# Reshaping a nanobody's grip on a bacterial transporter

The target is a bacterial transporter, shown here as a sequence that may be only one of its domains.

Target sequence: MSFPKQIFLLFFFISGSTQVFGASFPVLPEVQVYHTVGSRGSNYSTGALGLSLHLYDEPTGPGRYLHLLALSIPAKTAAWKSRVGDLFLSENGTGFEIGVHDQWVSPSGKGATLSLRKIQWPKVRQGDTDTGEATSDILHMGWSWISGTPIITVWLMGLDIATLNLPHDRKLEMQFALGMRTAF

Starting nanobody: QVQLVESGGGLVQPGGSLRLSCAASGSILSLYDVGWYRQAPGKQRELVAHIFVYGRTYYADSVKGRFTISRDNAKNTVYLQMNSLKPEDTAVYYCNEKFNPYGRGAGYRVDRLESWGQGTQVTVSS

Co-folded model of the target and the binder:
């Protein structure tokens, strides 16, 4: 599937000098990478790619952004096997996120995010037994800050409330995430 | 070392015009939001005009329609065109830059997150 090429072309078109969403508001590309651990044993990394729509600014206050992100979660890495709750992933997870991010420009470069995520887990297993597909709905409360000098890095942290939805069960988990984002 | 230098202030009659310049050395203004502030004697410093890194502008109500802020990235300079000047516009005008992490500068080295200029006097009187 060639999603990356199609997403890149659409991204380039949208992120041009157009004023699609009102007077001179930019649409910005966004990439995030973060790792999640949870109270029921979740342990996985997420790659996120999408767009931030600049909604509002104050010169002395935050800029406000709408985040629209596609999410990808590998079933395993060289270092670990991914888990959601007490279940292992047999296949990669995918999902999306919609949210609002407030970003203060200076002097701290702090930010705050409130978002909703929906993730599909196509195949999960307990031990060697496949339990089928699952989903998660996640309320994300996030914070960001910059390592401003000498090289700019934007750090992300999240405290999340997540469900794990199975055909005959629904479990709740508190999650913590830490990672990075880049904006172009 | 980052330096912001304001210029273009002076004495002008009511109804006149001035153009202020804020030139940066040691920083790349395309990575920053830039604002013009003013401070009259005995008053608090107030924001007059602001240009975001992506080009949108903001003006205080007291100057809207009379002042125009603009950016020339090739000259690393921000301008404030002040028209129809009034005696109440008399103040020291300061340039300010604030780093915007949503600008073009991901991965850039940045020595300061915020800088202020020294100020330039604008006097409007008969």
């Amino acid at each position: 599937m060639s999603f990356p090429k199609q997403i890149f072309l659409l991204f380039f078109f949208i992120s041009g000098s157009t004023q699609v969403f009102g007077a001179s508001f930019p649409v910005l590309p966004e990439v995030q990478v973060y790792h999640t651990v949870g109270s029921r044993g979740s342990n996985y990394s997420t790659g996120a790619l999408g767009l931030s729509l600049h909604l509002y600014d104050e010169p002395t206050g935050p800029g406000r952004y709408l985040h629209l992100l596609a999410l990808s979660i590998p079933a395993k890495t060289a270092a670990w096997k991914s888990r959601v709750g007490d279940l292992f992933l047999s296949e990669n997870g995918t999902g999306f996120e919609i949210g609002v991010h407030d970003q203060w420009v200076s002097p701290s470069g702090k930010g705050a995010t409130l978002s909703l995520r929906k993730i599909q887990w196509p195949k999960v297993r307990q031990g060697d037994t496949d339990t089928g597909e699952a989903t998660s709905d996640i309320l994300h409360m996030g914070w960001s800050w910059i390592s401003g000098t000498p090289i700019i890095t934007v750090w992300l942290m999240g405290l999340d409330i997540a469900t794990l939805n199975l055909p005959h069960d629904r479990k709740l988990e508190m999650q913590f995430a830490l990672g990075m984002r880049t904006a172009f | 070392q980052v330096q912001l230098v304001e210029s273009g202030g002076g004495l002008v009659q009511p109804g006149g015009s001035l153009r202020l310049s804020c030139a940066a050395s040691g920083s790349i203004l395309s990575l920053y939001d830039v604002g013009w502030y003013r401070q009259a004697p005995g008053k608090q410093r107030e924001l007059v005009a602001h240009i975001f890194v992506y080009g949108r502008t903001y003006y205080a109500d007291s100057v809207k329609g009379r002042f125009t802020i603009s950016r020339d990235n090739a000259k690393n300079t921000v301008y404030l065109q002040m028209n129809s000047l009034k005696p109440e516009d008399t103040a020291v005008y300061y340039c300010n830059e604030k780093f915007n992490p949503y600008g073009r500068g991901a991965g850039y080295r940045v020595d300061r997150l915020e800088s202020w200029g020294q100020g330039t006097q604008v006097t409007v009187s008969s």

Residues are numbered sequentially along each chain, not by an antibody scheme. All structures and binding effects here are computed guesses from a structure prediction model; none was measured.

## The site

The nanobody sits across several strands and loops of the target. One patch is greasy: Val105, Ile146, Pro150 and Ile152. Another is mixed, with Pro59 beside the acidic Asp57 and Glu58. Between them lie polar and aromatic residues, including His54, Tyr65, His101, Gln103 and Arg181.

In the starting model, the long CDR3 loop covers the greasy patch and reaches Arg181 through Tyr102. CDR2 covers the Pro59 side, where the binder's Arg56 forms a salt bridge with the target's Asp57.

## F52Y, R112K and L113I

Phe52, in CDR2, lay against the target's Asp57, Glu58 and Pro59. In CDR3, Arg112 had no steady contact, while Leu113 packed on Ile146 and its backbone hydrogen-bonded to Ser106.

Together, these edits were predicted to render the binder less sticky toward the target than the parent, which stayed unchanged. The model could not place the three new residues reliably. Isoleucine's different shape may have suited Leu113's spot poorly, but the edits were not separated.

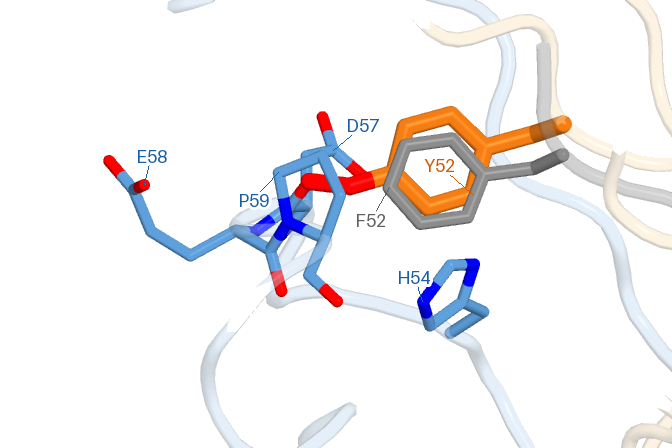
Close-up of F52Y, with the old side chain gray, the new one orange and the target's His54, Asp57, Glu58 and Pro59 blue. In every panel, a dashed line is a polar contact in that particular model; a bond that most other predictions lack is treated as absent in the text.

## Y58Q, F99T and R109S

Tyr58, in CDR2, packed on the target's Pro59. In CDR3, Phe99 packed on Ile152 and Arg109 on Pro150.

What this variant was predicted to do to binding, relative to the parent, was reduce it greatly. The parent was kept. None of the new residues had a dependable position. All three are smaller and polar, so they probably cover the greasy surface less well, though the blame cannot be divided.

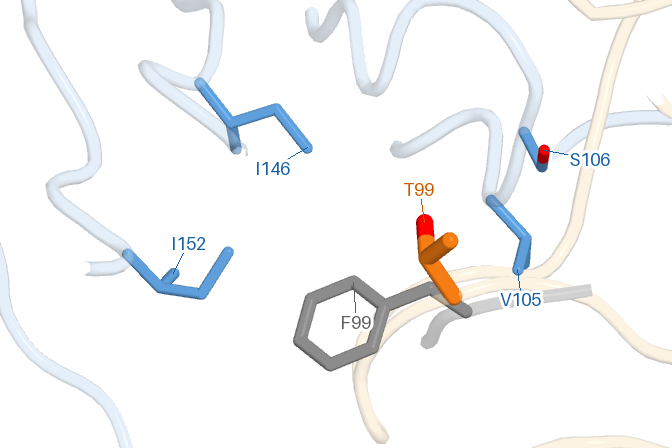
Close-up of F99T, laid onto the parent's pose, near the target's Val105, Ser106, Ile146 and Ile152.

## F99P

This edit changed Phe99 alone, the CDR3 residue resting on the target's Ile152.

The F99P variant was predicted to show far weaker binding than the parent, which therefore stayed in place. Proline's position was not resolved with any certainty. Because nothing else changed, the predicted loss belongs to this edit. Proline lacks the broad aromatic ring that phenylalanine offers a greasy surface, which is a likely reason.

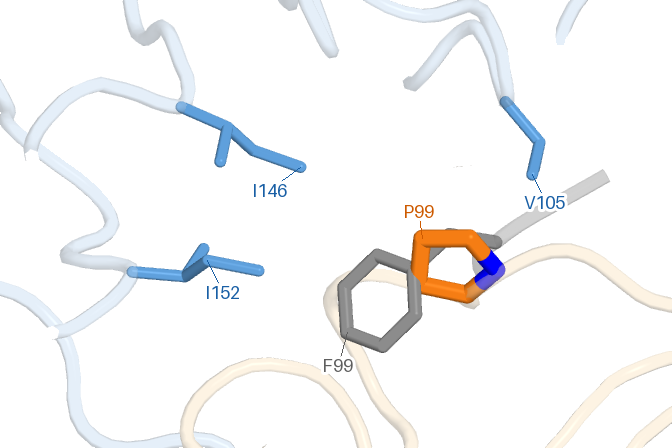
Close-up of F99P beside the target's Val105, Ile146 and Ile152.

## F52Y, A106G and Y108I

Phe52 again faced the target's Asp57, Glu58 and Pro59. In CDR3, Ala106 came only marginally near Thr182, and Tyr108 grazed Pro150, Ile151 and Ile152.

This combination was modelled as making the binder less sticky toward the target, so the parent did not change. Tyr52 kept Asp57 but lost Glu58 and Pro59. Elsewhere, Tyr102 let go of Ala183, and Leu113's backbone lost its hydrogen bond to Ser106. Tyrosine's added polarity may fit poorly beside Pro59, but the other edits could also have contributed.

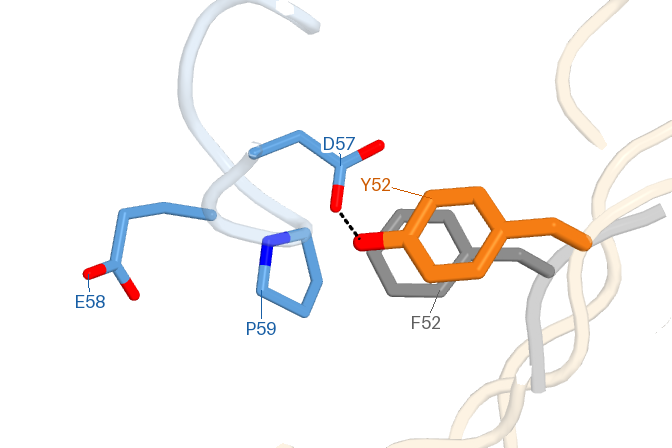
Close-up of F52Y near the target's Asp57, Glu58 and Pro59.

## L113M

Leu113, near the end of CDR3, packed on the target's Ile146, with its backbone hydrogen-bonded to Ser106.

What L113M was predicted to do to binding, relative to the parent, was essentially nothing, and it was not carried forward. Met113 kept both contacts and added Ile152. Leucine and methionine are both greasy and similar in size, which probably explains why the exchange was tolerated.

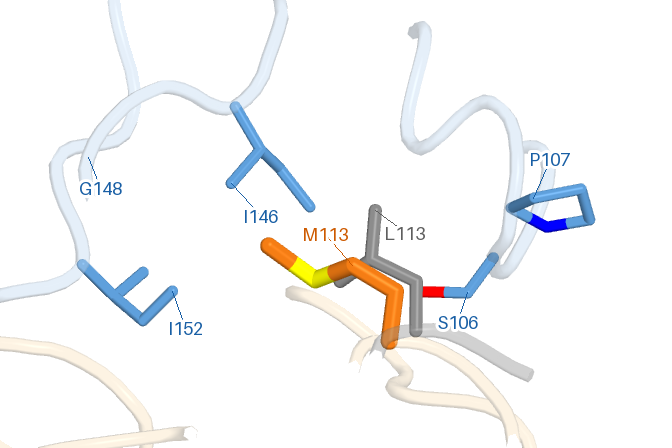
Close-up of L113M with the target's Ser106, Pro107, Ile146, Gly148 and Ile152.

## F52K, G103A and L113M

Phe52 packed on the target's Asp57, Glu58 and Pro59. Gly103, in CDR3, made only slight contact with Ala183 and Phe184, and Leu113 held Ile146 and Ser106 as before.

This variant was predicted to show stronger binding than the parent. All three edits were carried forward, making it the new parent.

Lys52 packed on Asp57, and its side chain hydrogen-bonded to the backbone of Glu58 and Gly61. Ala103 stayed marginal, while Met113 touched Ile146 and Thr149. The binder's Asp33 gained Val105, but His50 lost Pro59 and Tyr54 lost its hydrogen bonds to His54 and Asp57. A positive charge plausibly suits this acidic corner. L113M alone had made no predicted difference, but F52K and G103A were not separated.

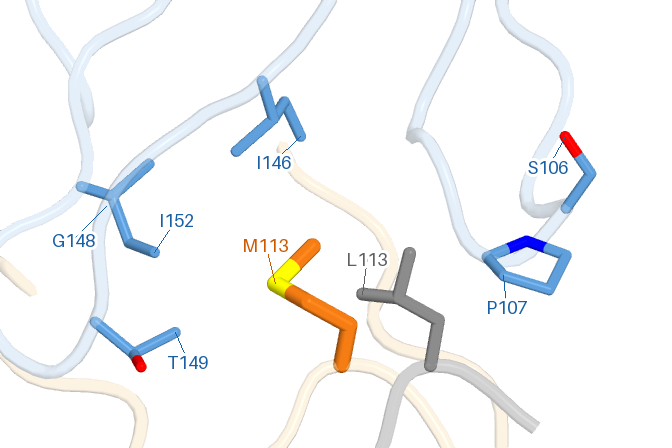
Close-up of L113M with the target's Ser106, Pro107, Ile146, Gly148, Thr149 and Ile152.

## P101L

Pro101, in the middle of the binding stretch of CDR3, packed on the target's Gln103 and Ile146.

P101L was predicted to render the binder much less sticky toward the target, and the parent stood. Yet Leu101 kept both contacts and added Val154; the one listed loss was Asp33's contact with Val105. Contacts therefore do not explain the size of the drop. Proline's rigidity may help hold the loop in shape, something leucine cannot replace.

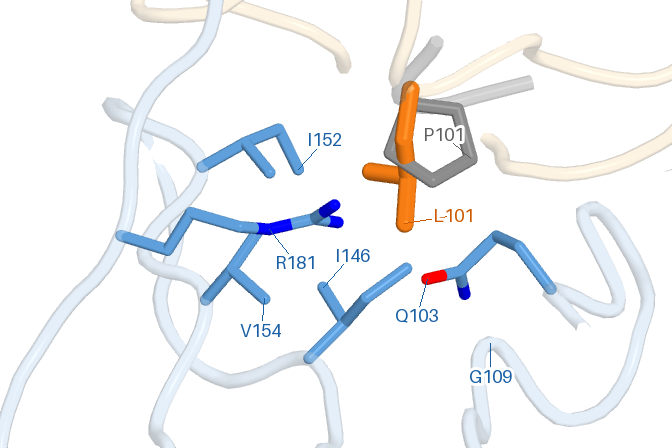
Close-up of P101L near the target's Gln103, Gly109, Ile146, Ile152, Val154 and Arg181.

## N100W, P101Q and Y102Q

These three neighbors sit in CDR3. Asn100 packed on the target's Val105, and Pro101 on Gln103 and Ile146. Tyr102 packed on Leu28, Ser52, Tyr65, His101, Gln103 and Arg181, with hydrogen bonds to His67 and Arg181.

What the variant was predicted to do to binding, relative to the parent, was cut it sharply. The parent remained. The model gave no trustworthy placement for the new residues. Glutamine lacks tyrosine's large aromatic ring, a probable handicap at position 102, though any of the edits may have contributed.

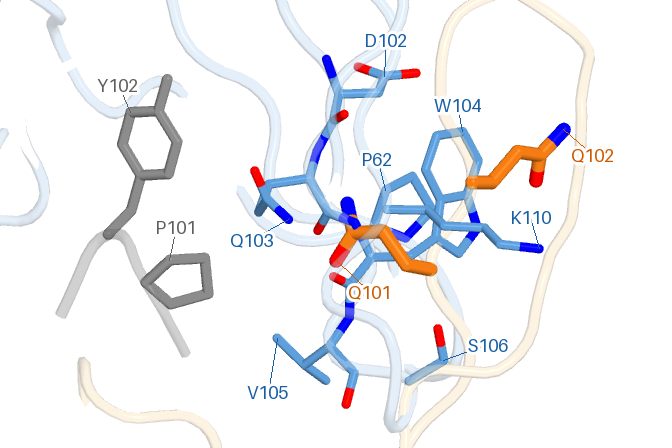
Close-up of Y102Q and P101Q, laid onto the parent's pose, with the target's Pro62, Asp102, Gln103, Trp104, Val105, Ser106 and Lys110.

## R104E, A106L and R109G

In CDR3, Arg104 lightly brushed the target's Pro26, Ala106 came close to Ala183 and Phe184, and Arg109 packed on Pro150.

This variant was predicted to show far weaker binding than the parent, which was retained. The edited residues were left without a clear position. Glycine has no side chain to cover Pro150, which may matter, but the charge reversal at 104 and added bulk at 106 are equally untested alone.

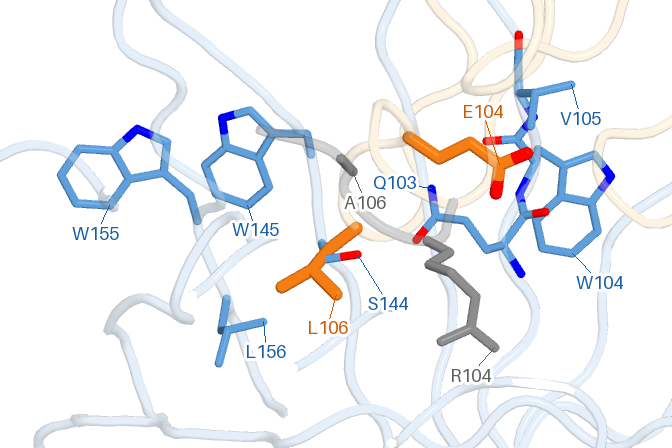
Close-up of R104E and A106L, laid onto the parent's pose, with the target's Gln103, Trp104, Val105, Ser144, Trp145, Trp155 and Leu156.

## G105Y, G107Y and R109L

Gly105 and Gly107, in CDR3, had only fleeting contact with the target's Phe184 and Ala183, respectively. Arg109 packed on Pro150.

The combination was modelled as leaving the binder much less sticky toward the target, so the parent held. No new side chain was placed convincingly. Two large tyrosines in place of glycines may crowd the loop, although R109L could share responsibility.

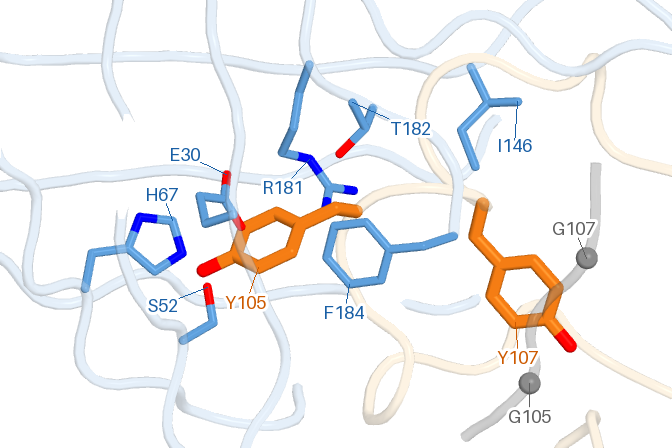
Close-up of G105Y and G107Y, laid onto the parent's pose, with the target's Glu30, Ser52, His67, Ile146, Arg181, Thr182 and Phe184.

## Y54H

The binder's Tyr54, in CDR2, packed on the target's Pro26 and His54.

What Y54H was predicted to do to binding, relative to the parent, was improve it. The edit was carried forward into a new parent. The binder's new His54 kept both neighbors and added Tyr65, through packing and a hydrogen bond. Histidine is smaller than tyrosine but still aromatic and polar, a combination that plausibly suits this spot.

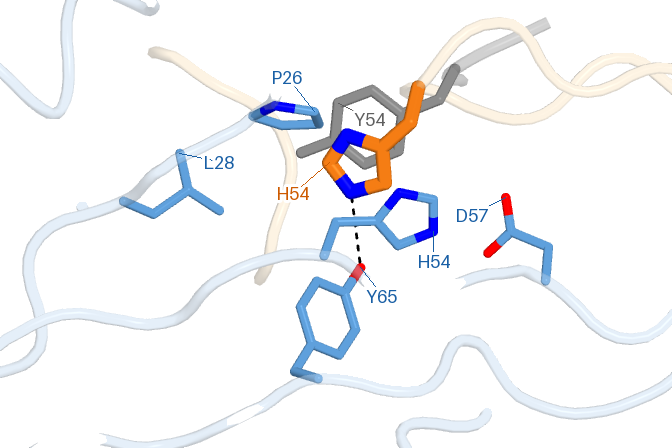
Close-up of Y54H with the target's Pro26, Leu28, His54, Asp57 and Tyr65.

## F99P, Y102H and R109T

Phe99 now packed on the target's Ile146 and Ile152. Tyr102 touched Leu28, Ser52, Tyr65, His101, Gln103 and Arg181, with a hydrogen bond to His67. Arg109 packed on Pro150.

This variant was predicted to show far weaker binding than the parent, which was left as it was. The new residues' positions were uncertain. F99P had been predicted to be damaging alone in an earlier background, so it is a likely contributor; the effects of Y102H and R109T remain unclear.

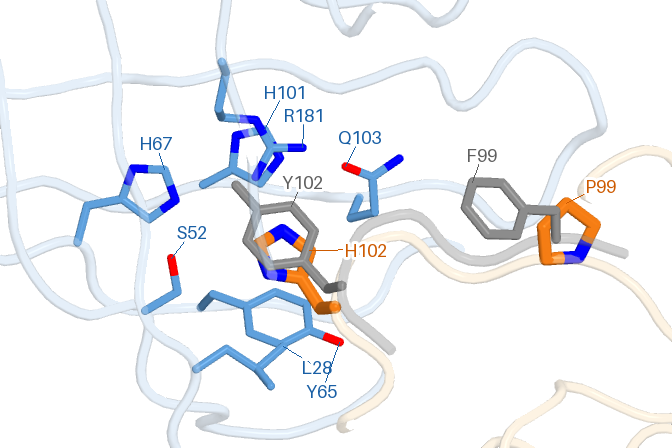
Close-up of Y102H and F99P near the target's Leu28, Ser52, Tyr65, His67, His101, Gln103 and Arg181.

## D33I, K52R and Y102R

Asp33, in CDR1, packed on the target's Val105. Lys52 packed on Asp57 and hydrogen-bonded to the backbone of Glu58 and Gly61. Tyr102 held its large polar and aromatic pocket.

The three edits were predicted to make the binder far less sticky toward the target. The parent was unchanged, and the replacements had no reliable placement. K52R preserves positive charge, so charge loss there cannot be the reason. Arg102 would bring a positive charge near the target's Arg181, a plausible source of repulsion, but the edits were not isolated.

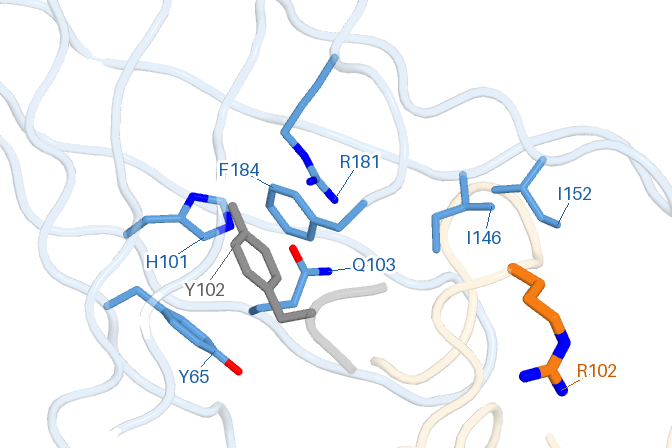
Close-up of Y102R, laid onto the parent's pose, with the target's Tyr65, His101, Gln103, Ile146, Ile152, Arg181 and Phe184.

## Y32F, D111N and E114D

Tyr32, in CDR1, had no steady target contact. In CDR3, Asp111 skimmed Thr149 and Pro150, and Glu114 skimmed Ser106 and Pro107.

What this variant was predicted to do to binding, relative to the parent, was improve it. All three edits were carried forward into a new parent. Their own contacts stayed essentially the same, while Met113 gained Ser147. That small change hardly explains the gain, and no single edit can claim it.

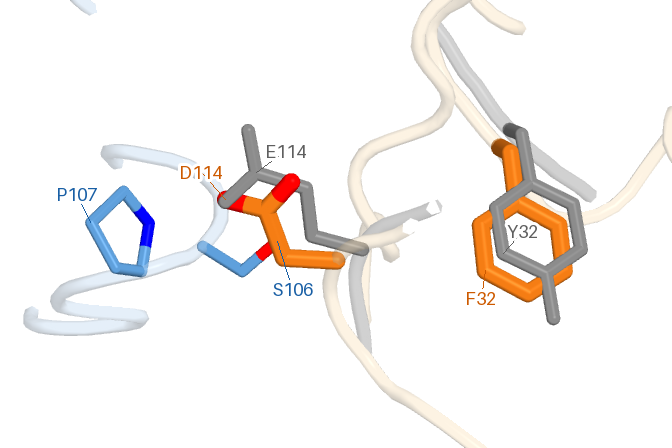
Close-up of E114D and Y32F, with the target's Ser106 and Pro107.

## Y58F, K98I and F99M

Tyr58 packed on the target's Asp57, Glu58 and Pro59, and its side chain hydrogen-bonded to Asp57's backbone. Lys98 packed on Val105 and Ser106. Phe99 packed on Ile146 and Ile152, with a backbone hydrogen bond to Ser106.

This variant was predicted to show far weaker binding than the parent, which was kept. The model was unsure where the new residues belonged. Phenylalanine cannot make the hydrogen bond of Tyr58's side chain, one plausible cost among three untested ones.

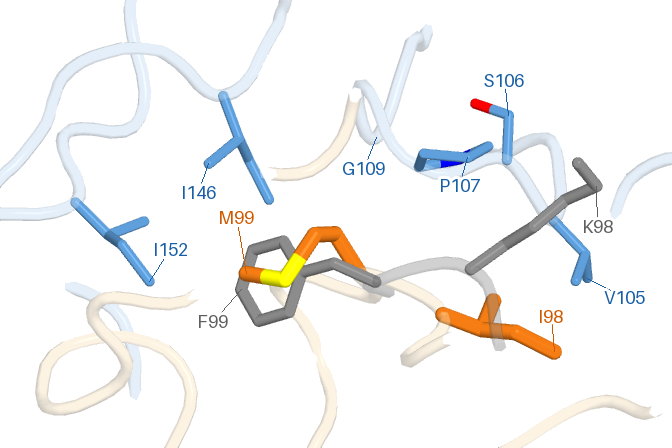
Close-up of F99M and K98I near the target's Val105, Ser106, Pro107, Gly109, Ile146 and Ile152.

## D114G

Asp114, at the end of CDR3, lightly touched the target's Ser106 and Pro107.

Alone, D114G was predicted to render the binder much less sticky toward the target, and the parent stayed. Gly114 had no well-defined position. Such slight contacts do not account for so large a drop; glycine's extra flexibility may loosen the loop.

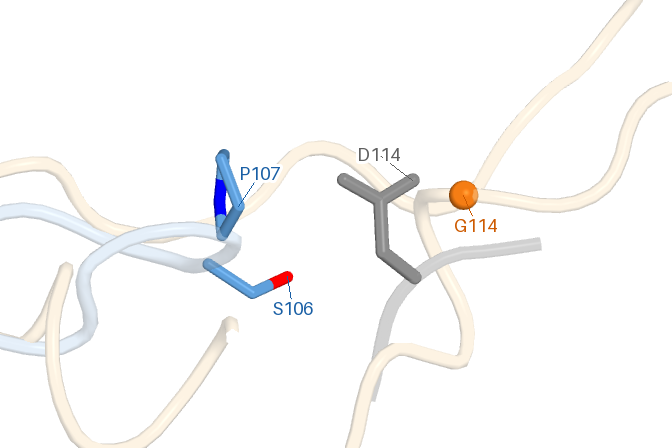
Close-up of D114G, laid onto the parent's pose, beside the target's Ser106 and Pro107.

## P101E, R104Y and V110D

All three residues lie in CDR3. Pro101 packed on the target's Gln103 and Ile146, Arg104 on Leu28, and Val110 on Ile152.

What the variant was predicted to do to binding, relative to the parent, was weaken it severely, so the parent was not replaced. The new side chains could not be positioned with confidence. Putting acidic groups beside Ile146 and Ile152 probably sacrifices greasy packing, though the share of each edit is unknown.

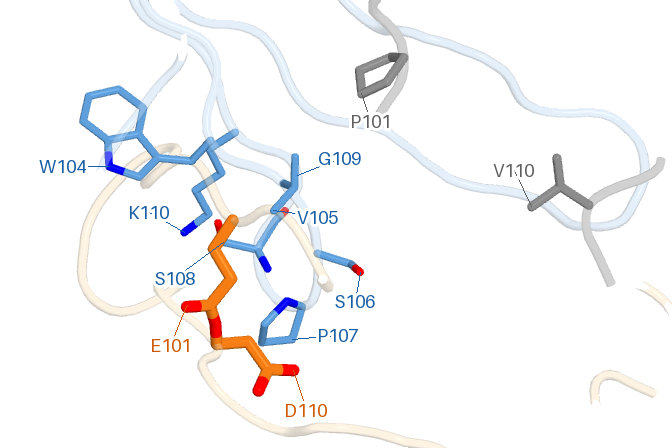
Close-up of P101E and V110D, laid onto the parent's pose, with the target's Trp104, Val105, Ser106, Pro107, Ser108, Gly109 and Lys110.

## The final design

The best design is the parent that emerged from Y32F, D111N and E114D. It also carries F52K, G103A, L113M and Y54H. It is predicted to bind far better than the starting nanobody, with moderate confidence in the modelled interface.

Final nanobody: QVQLVESGGGLVQPGGSLRLSCAASGSILSLFDVGWYRQAPGKQRELVAHIKVHGRTYYADSVKGRFTISRDNAKNTVYLQMNSLKPEDTAVYYCNEKFNPYARGAGYRVNRMDSWGQGTQVTVSS

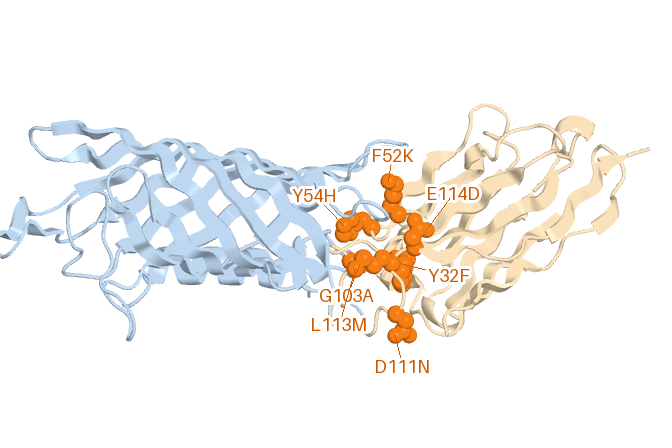
The whole final complex, with the target pale blue, the binder pale orange and the side chains that differ from the start shown as orange spheres.

## What this target wants from a binder

The predictions favor a CDR3 that lays a greasy, well-shaped surface over Val105, Ile146 and Ile152. Phe99 is central: proline was damaging alone, and threonine and methionine appeared in losing combinations. Pro101 also looks important, since even greasy leucine was costly. Position 113 accepts leucine or methionine; isoleucine is doubtful, having been tried only in a losing group. Val110 seems best left greasy.

Tyr102 is best kept as a large, polar aromatic residue, while Arg109 is best kept over Pro150. Replacements at both lost every time, but always in company. The same caution applies to Lys98 and to keeping Gly105 and Gly107 small.

In CDR2, the predictions favor histidine at 54, supported by a single edit, and tentatively lysine at 52, near Asp57 and Glu58. Tyr58 is worth retaining for both its ring and its hydrogen bond. At 114, aspartate is a sensible choice and glycine one to avoid, even though the contacts there are slight. Above all, the predictions warn against trading CDR3's greasy or aromatic anchors for small, polar or charged side chains.